We start with the target: a DUF3368 domain-containing protein from Methanobrevibacter, a genus of methane-producing archaea. The sequence used here may be one domain of a longer protein.

Target sequence: MSDDVFYDTDCLSCFVSIGDVLILKELFKKIFIPYEVYREFSRVYILKERIDEMVSEGFLEVVDFDIESKTYDFFTELRNGKLTGRMIGNGEAAAIALAVENNGILASNNTKDVIEAVNIYGITRIRTGDILVKAFNLGIITRKEGDEIWRKMLNQKRFLTEKSFSKYLKKHPDNKF

The site is a patch built from several short stretches of the target. One helix offers Lys70, Thr71, Asp73, Phe74, Glu77 and Leu78, and the loop after it adds Lys82 and Leu83. A second stretch runs from Ala99 to Asn103, and a third from Asn119 to Ile123. Met1 sits at the edge. So a binder meets greasy and aromatic surface (Phe74, Ile120, Tyr121), charged groups (Lys70, Asp73, Glu77, Lys82, Glu101), and some backbone that can still form hydrogen bonds.

The binder is a 65-residue minibinder with three helices. Helix 1 and helix 3 face the target, while helix 2 lies mostly away from it.

Starting binder: SEEEMLKELKKAIPIFQEMVKNGGKISPEKKQKLRDFQKKVKENGLDDLPQYSSLVLAISIQLSK

The two are predicted to dock like this:
Amino acid sequence: MSDDVFYDTDCLSCFVSIGDVLILKELFKKIFIPYEVYREFSRVYILKERIDEMVSEGFLEVVDFDIESKTYDFFTELRNGKLTGRMIGNGEAAAIALAVENNGILASNNTKDVIEAVNIYGITRIRTGDILVKAFNLGIITRKEGDEIWRKMLNQKRFLTEKSFSKYLKKHPDNKF
Amino acid sequence: SEEEMLKELKKAIPIFQEMVKNGGKISPEKKQKLRDFQKKVKENGLDDLPQYSSLVLAISIQLSK
Repeated sequence: MSDDVFYDTDCLSCFVSIGDVLILKELFKKIFIPYEVYREFSRVYILKERIDEMVSEGFLEVVDFDIESKTYDFFTELRNGKLTGRMIGNGEAAAIALAVENNGILASNNTKDVIEAVNIYGITRIRTGDILVKAFNLGIITRKEGDEIWRKMLNQKRFLTEKSFSKYLKKHPDNKF
Repeated sequence: SEEEMLKELKKAIPIFQEMVKNGGKISPEKKQKLRDFQKKVKENGLDDLPQYSSLVLAISIQLSK
């Protein structure tokens, strides 16, 4: 299994919106987004600026499909709802397709849109909370630091399933990756 | 039959999941089982149906590496 992590917009934006990606740099040498996700970030100037800086540093790679590839066909089938019976977002579908192609990890907070693909194709899926749990278990952050990061994400209107990192950690204490 | 092909689909899924987990590396015997599944899907005219099409594509992606 590859260590490469392919992010959808909602997961990566949790870190980008608070202007602090140091945890990601401590955990990963490189991270990946589909071009579809890059386009979503490009709609907001400050987020685009932060994403472009990560690209220029060599930390974030933007991956585009070859439109003649089987992976592109797979992406279009996922987006159009051939697996789930309903359409899903371009970013989610693209991240799933790249994770499958590269035997990588899917980073996505959108359980409803990704869970069927995760279960059928057997890819590892992590959420924002799982990234913070790993940082905590490795000693990169304390529980208090995790709670502060979590609060900053909520203040940026990020959707998180728990009120605090401490509560998430209690429910999900083990590393997912 | 469709019932028979559904059984074949359920057999193929865990083999595919093992391949993904192992970075595309599974035994030649298991790779052949996945190719046999793709062939059965095509022979039964099911390669355009949703529950088969996406897995057939995903298998092809993995085996082309």

In the starting model, the binder's Phe16 and Leu55 rest against the target's Tyr121, Leu57 and Ile61 cover the area around Phe74, and Gln17 and Gln62 hydrogen-bond to target backbone. Both the structures and the binding effects in these notes are computed, not measured. At each step, one or more mutations are made in the best design so far. Pause after the mutation and guess what follows.

The first step is K39A. Lys39 is a binder residue in helix 2, and it has no steady contact with the target. In this binder, K39A is predicted to boost binding, by a plain margin, so it becomes the best design so far. Ala39 touches nothing on the target either, and the backbone pairing between the binder's Lys21 and the target's Met1 drops out of the model. The contacts therefore don't explain the gain. Alanine is comfortable in helices, so a steadier binder is one possible reason.

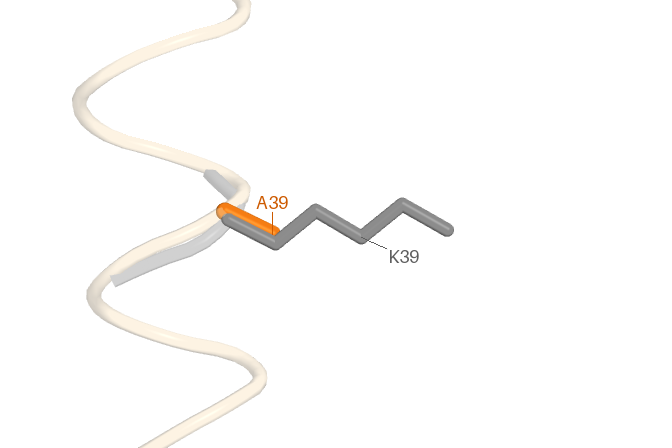
Close-up of K39A, with the old side chain in gray and the new one in orange; no target residue, which would be blue, is close enough to be drawn. In every panel, a dashed line is a polar contact in that particular model; a bond that most other predictions lack is treated as absent in the text.

Next comes S54T, in helix 3 of the binder. Ser54 hydrogen-bonds to the target's Glu77 through both its backbone and its side chain. Here's the takeaway for S54T: predicted binding plainly improves, and the mutation is kept. Thr54 gives up the Glu77 bonds, but it now lies against the target's Phe74 and Lys82 and hydrogen-bonds to Tyr121. Nearby, the backbone of the binder's Asp48 gains a hydrogen bond to Lys82. Threonine keeps serine's hydroxyl and adds a methyl group, which probably suits a spot that is part greasy and part polar.

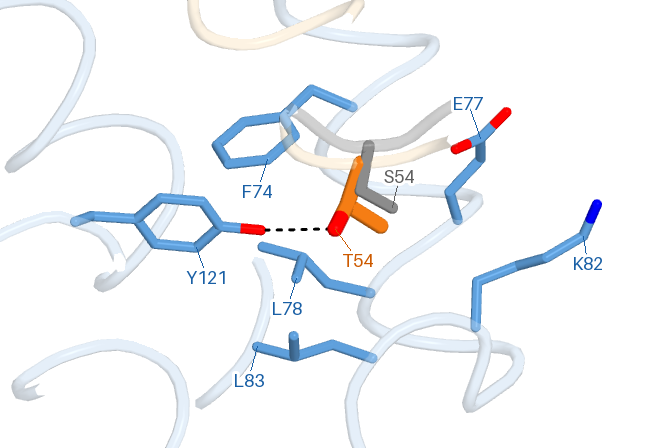
Close-up of S54T, with the target's Phe74, Glu77, Leu78, Lys82, Leu83 and Tyr121.

The third step is L57F, also in helix 3. Leu57 nestles against the target's Asp73, Phe74 and Glu77. Binding was evaluated computationally for L57F, which is predicted to hurt it badly, so the best design so far stays as it was. The model no longer settles on a trustworthy placement for the binder, and no contacts can be read for Phe57. A likely reason is size: phenylalanine is bulkier and more rigid than leucine, and there may be little spare room here.

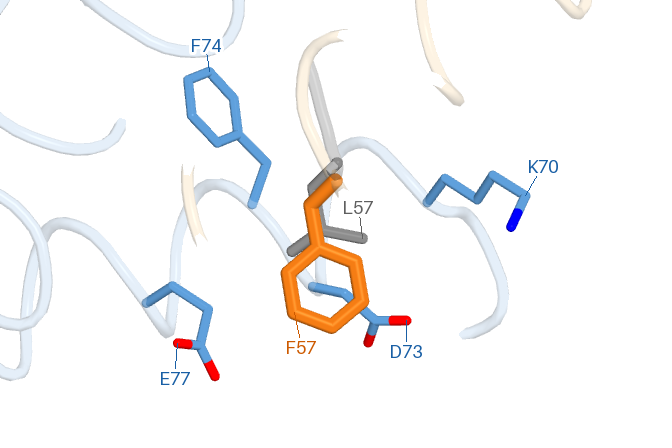
Close-up of L57F, with the target's Lys70, Asp73, Phe74 and Glu77.

Now K21L, near the end of helix 1. Lys21 pairs backbone to backbone with the target's Met1. K21L probably impairs binding, and the predicted drop is large, so the mutation is dropped. Leu21 keeps the pairing with Met1, as it can, since that bond does not involve the side chain. What disappears is a contact elsewhere, between the binder's Pro50 and the target's Lys82. That seems too little to account for such a drop. Losing a positive charge and gaining a greasy side chain may matter, but the contacts don't show how.

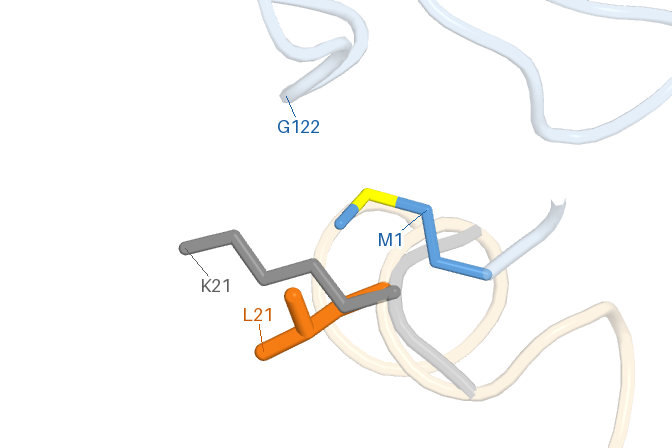
Close-up of K21L, with the target's Met1 and Gly122.

One turn back along helix 1 is V20R. Val20 makes only slight contact with the target's Asn103, Tyr121, Gly122 and Ile123. In this binder, V20R is predicted to reduce binding, by a plain margin, and it is not carried forward. This is a surprise if you count contacts: the Arg20 side chain hydrogen-bonds to the backbone of the target's Ala99, Gly104, Tyr121 and Gly122, while the binder's Ile13 and Gln17 gain contacts with Ile120 and Tyr121. Perhaps the cost of pinning down a long, charged side chain outweighs the new bonds.

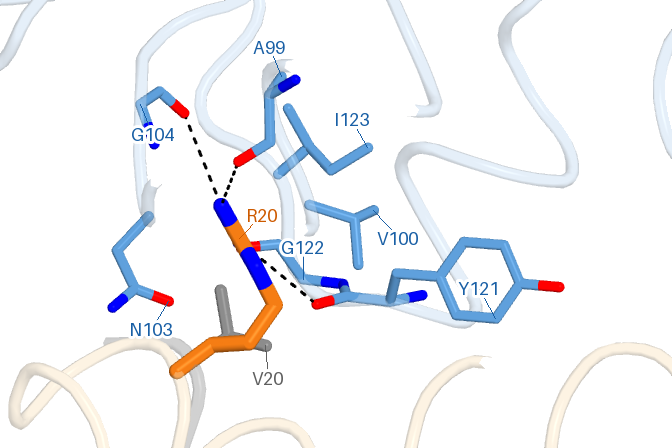
Close-up of V20R, with the target's Ala99, Val100, Asn103, Gly104, Tyr121, Gly122 and Ile123.

The next mutation is D48F, in the loop before helix 3. Asp48 reaches the target through its backbone, which hydrogen-bonds to Lys82. Here's the takeaway for D48F: predicted binding holds about steady, and the best design so far is unchanged. Phe48 has no steady contact with the target, and the bond to Lys82 is gone. The inference is modest: that bond probably contributes little on its own.

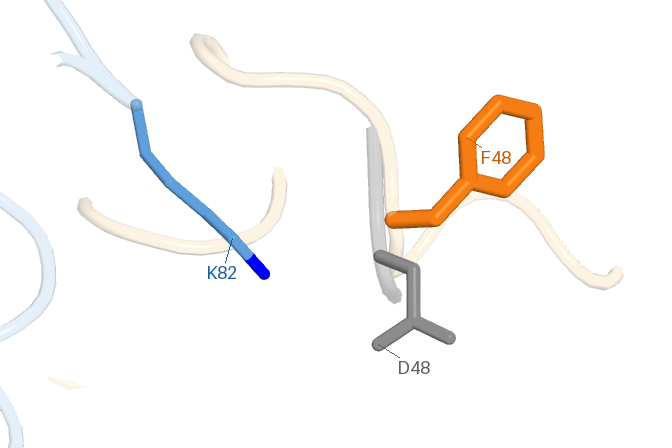
Close-up of D48F, with the target's Lys82.

Back in helix 1, we try Q17L. The Gln17 side chain hydrogen-bonds to the backbone of the target's Asn119 and Ile120, and it also lies against Gly122. Binding was evaluated computationally for Q17L, which is predicted to hurt it severely, so glutamine stays. The model finds no placement it can trust. The chemistry offers a simple reading: leucine is close to glutamine in size but cannot hydrogen-bond through its side chain, so the target backbone probably loses its partner.

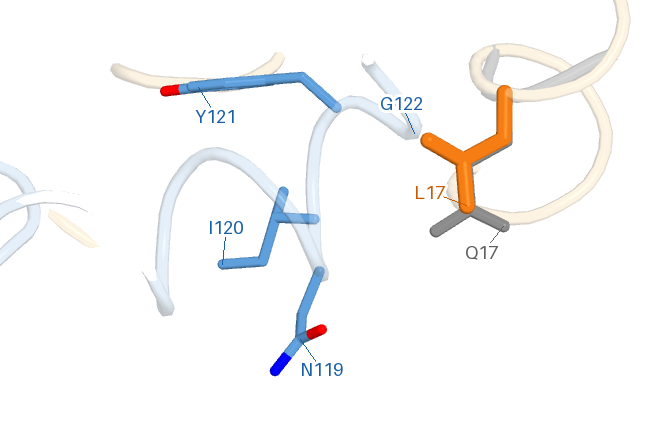
Close-up of Q17L, the variant laid onto the earlier design's pose, with the target's Asn119, Ile120, Tyr121 and Gly122.

We return to position 57 with L57W. As before, Leu57 sits against the target's Asp73, Phe74 and Glu77. L57W probably impairs binding, again by a large predicted margin, and it is set aside. No reliable placement emerges for this variant either. Tryptophan is larger still than phenylalanine, so the result fits the same idea that a bulky aromatic ring is hard to accommodate here.

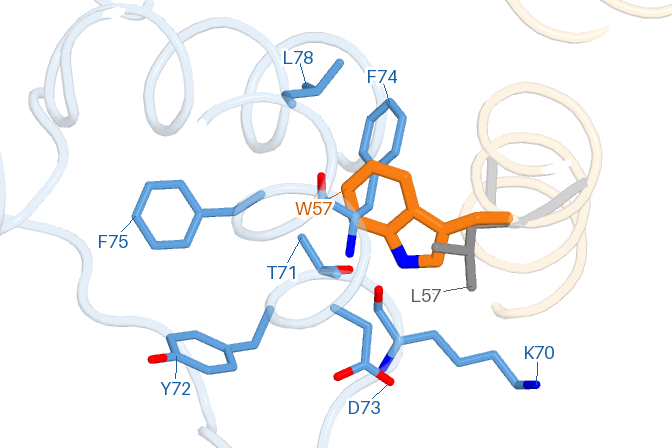
Close-up of L57W, the variant laid onto the earlier design's pose, with the target's Lys70, Thr71, Tyr72, Asp73, Phe74, Phe75 and Leu78.

Then Y52F, at the start of helix 3. Tyr52 has no steady contact with the target. In this binder, Y52F is predicted to boost binding, by a plain margin, and it is carried forward. Phe52 doesn't touch the target either, but contacts shift around it. The binder's Ile13 now meets the target's Ile120, and Gln51 hydrogen-bonds to Glu116, while Asp48 loses its bond to Lys82. The change removes only a hydroxyl, so any benefit is probably indirect, and the contacts don't settle how it arises.

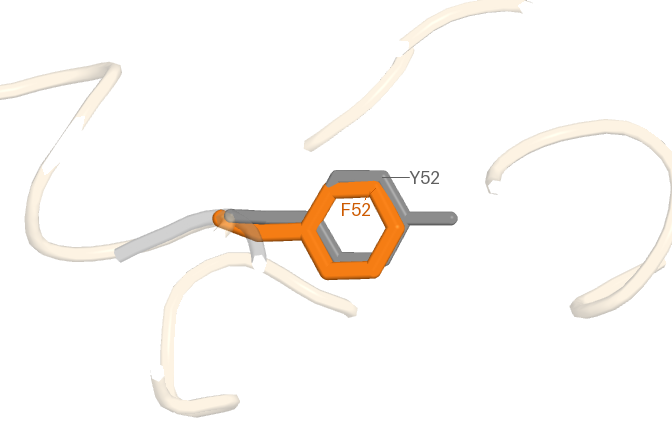
Close-up of Y52F; no target residue is close enough to be drawn.

Next is A58L, in the middle of helix 3. Ala58 is a small residue lying against the target's Phe74 and Tyr121. Here's the takeaway for A58L: predicted binding deteriorates sharply, and alanine stays. The model again fails to give a dependable placement. Leucine is much larger than alanine, so the likely reason is crowding between the helix and the two aromatic residues.

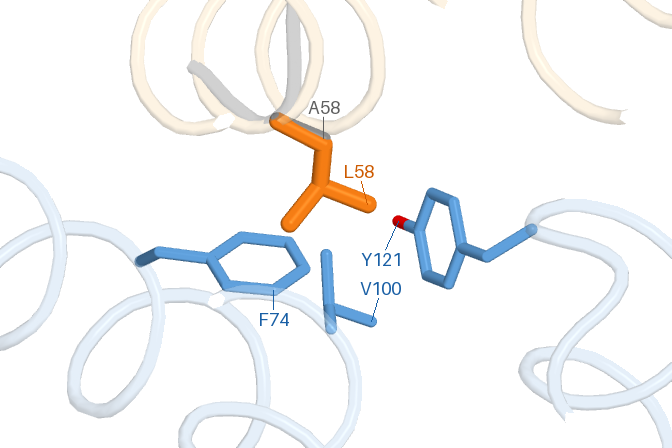
Close-up of A58L, the variant laid onto the earlier design's pose, with the target's Phe74, Val100 and Tyr121.

This step makes four mutations at once: L6E, V20N, Q51I and L55M. Leu6, in helix 1, has no steady target contact. Val20 only grazes Asn103, Tyr121, Gly122 and Ile123. Gln51, in the loop, hydrogen-bonds to Glu116, and Leu55, in helix 3, rests against Tyr121. Binding was evaluated computationally for the set, which is predicted to help it plainly, and all four are carried forward.

Glu6 still touches nothing on the target. Asn20 hydrogen-bonds to the target's Asn103 through both backbone and side chain, and its side chain also bonds to the backbone of Tyr121 and Gly122. Ile51 trades the Glu116 bond for greasy contact with Leu83 and Ile120, and Met55 keeps its place on Tyr121. Around them, the binder's Gln17 reaches Tyr121, Lys21 reaches Gly122, and Lys65 bonds to Asn103, while Gly23 loses its backbone bond to Asn103. Asparagine is shorter than arginine and uncharged, which may make its bonds cheaper to form. Still, the four mutations came together, so none can claim the gain.

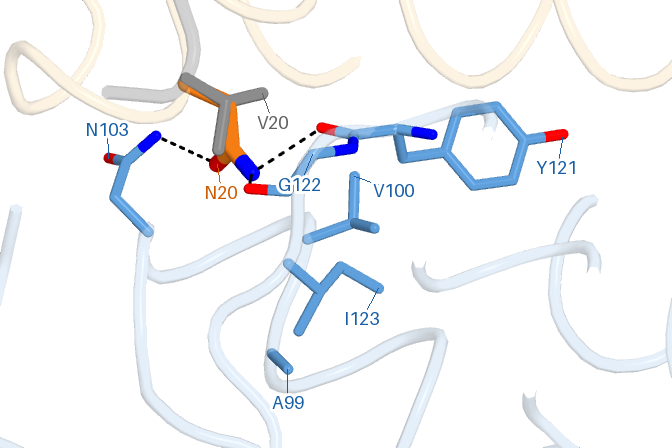
Close-up of V20N, with the target's Ala99, Val100, Asn103, Tyr121, Gly122 and Ile123.

Position 55 comes up again with M55W. Met55 lies against the target's Tyr121. M55W probably impairs binding, with a large predicted loss, so methionine is kept. The binder now sits differently on the target, and Trp55 has no steady contact there. Tryptophan is bulkier and stiffer than methionine, so it may not fit over Tyr121 in the original arrangement.

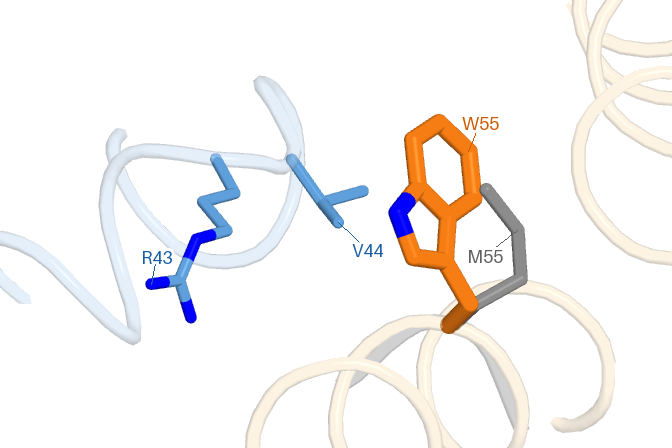
Close-up of M55W, the old binder laid onto the new pose, with the target's Arg43 and Val44.

L57F now gets a second look, because the design around it has changed. Leu57 still touches the target's Asp73, Phe74 and Glu77. In this binder, L57F is predicted to reduce binding, plainly this time rather than drastically, and leucine stays. Phe57 reaches the same three target residues, and the binder's Thr54 even gains contact with Leu83. The list of contacts therefore doesn't explain the loss, though a strained fit for the larger ring remains plausible.

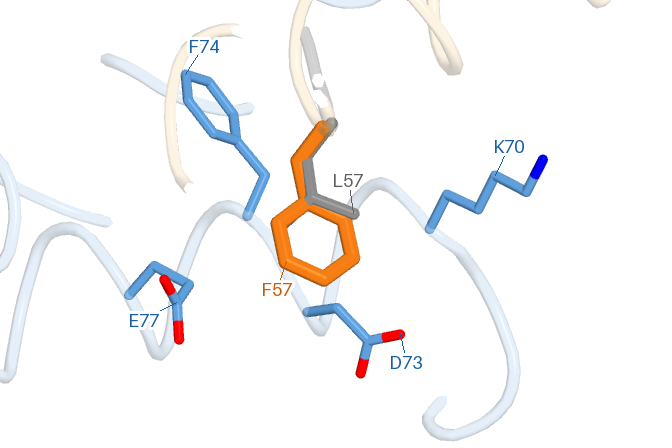
Close-up of L57F in the updated design, with the target's Lys70, Asp73, Phe74 and Glu77.

In helix 1 we try I13Y. Ile13 makes greasy contact with the target's Ile120. Here's the takeaway for I13Y: predicted binding deteriorates sharply, and isoleucine stays. No placement of the binder can be trusted, so there are no new contacts to read. Tyrosine is larger and carries a polar hydroxyl, and either feature could sit poorly against Ile120.

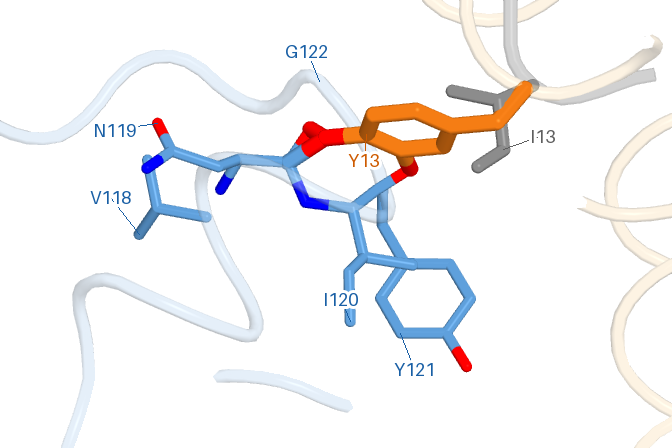
Close-up of I13Y, with the target's Val118, Asn119, Ile120, Tyr121 and Gly122.

The next mutation is L49A, in the loop before helix 3. Leu49 has no steady contact with the target. Binding was evaluated computationally for L49A, which is predicted to help it plainly, and the mutation is kept. Ala49 makes no target contact either, and the binder's Pro50 loses its touch on Lys82. Nothing in the contacts explains the gain. Trimming a greasy side chain that the target doesn't use may simply suit the loop.

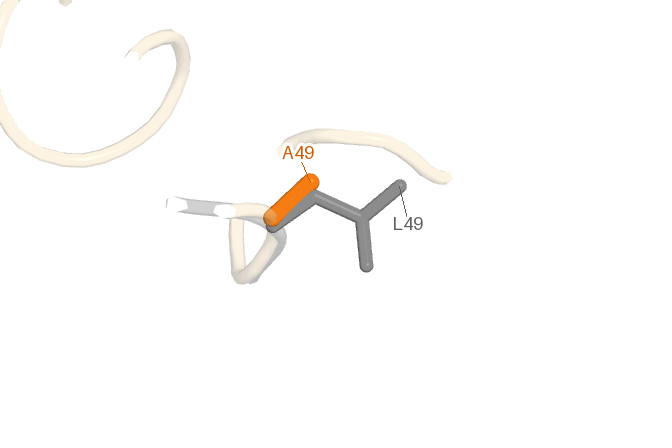
Close-up of L49A; no target residue is close enough to be drawn.

That was the last step, so the design carrying L49A is the best overall. It combines K39A, S54T, Y52F, L6E, V20N, Q51I, L55M and L49A. It is predicted to bind far better than the starting binder, and its modelled interface is a confident one.

Best design: SEEEMEKELKKAIPIFQEMNKNGGKISPEKKQKLRDFQAKVKENGLDDAPIFSTMVLAISIQLSK

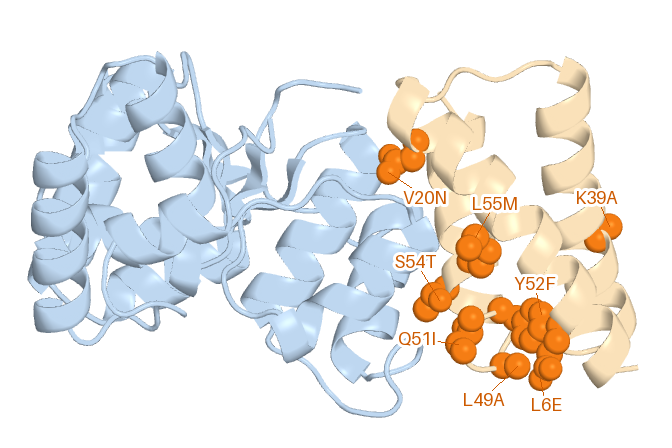
The whole complex, with the target in pale blue, the binder in pale orange, and the side chains that differ from the start as orange spheres.

What does this target want from a binder? The predictions favor a close-fitting greasy center with hydrogen bonds around it. On helix 3, position 57 favors leucine over phenylalanine or tryptophan, and position 58 favors a small alanine over leucine. Position 55 works with leucine or methionine against Tyr121, but not with tryptophan. Position 54 favors threonine, which offers both a methyl group and a hydroxyl.

On helix 1, position 17 favors glutamine, whose side chain bonds to the target's backbone, over leucine. Position 13 favors isoleucine over tyrosine, and position 21 favors lysine over leucine, for reasons that remain unclear. At position 20, arginine is disfavored despite its many bonds. Asparagine looks promising there, as does isoleucine at position 51, but both were tested only as part of a group. Phe16, Ser53, Ile61, Gln62 and Lys65 also make contacts in the best model, but they were never varied, so their importance is untested.

The main thing to avoid is added bulk where the binder already sits close to Phe74, Ile120 or Tyr121. Contact counts also deserve caution: V20R gains bonds and is predicted to do worse, while D48F loses one and holds steady. Finally, look beyond the interface, since K39A, Y52F and L49A are all predicted to help without touching the target.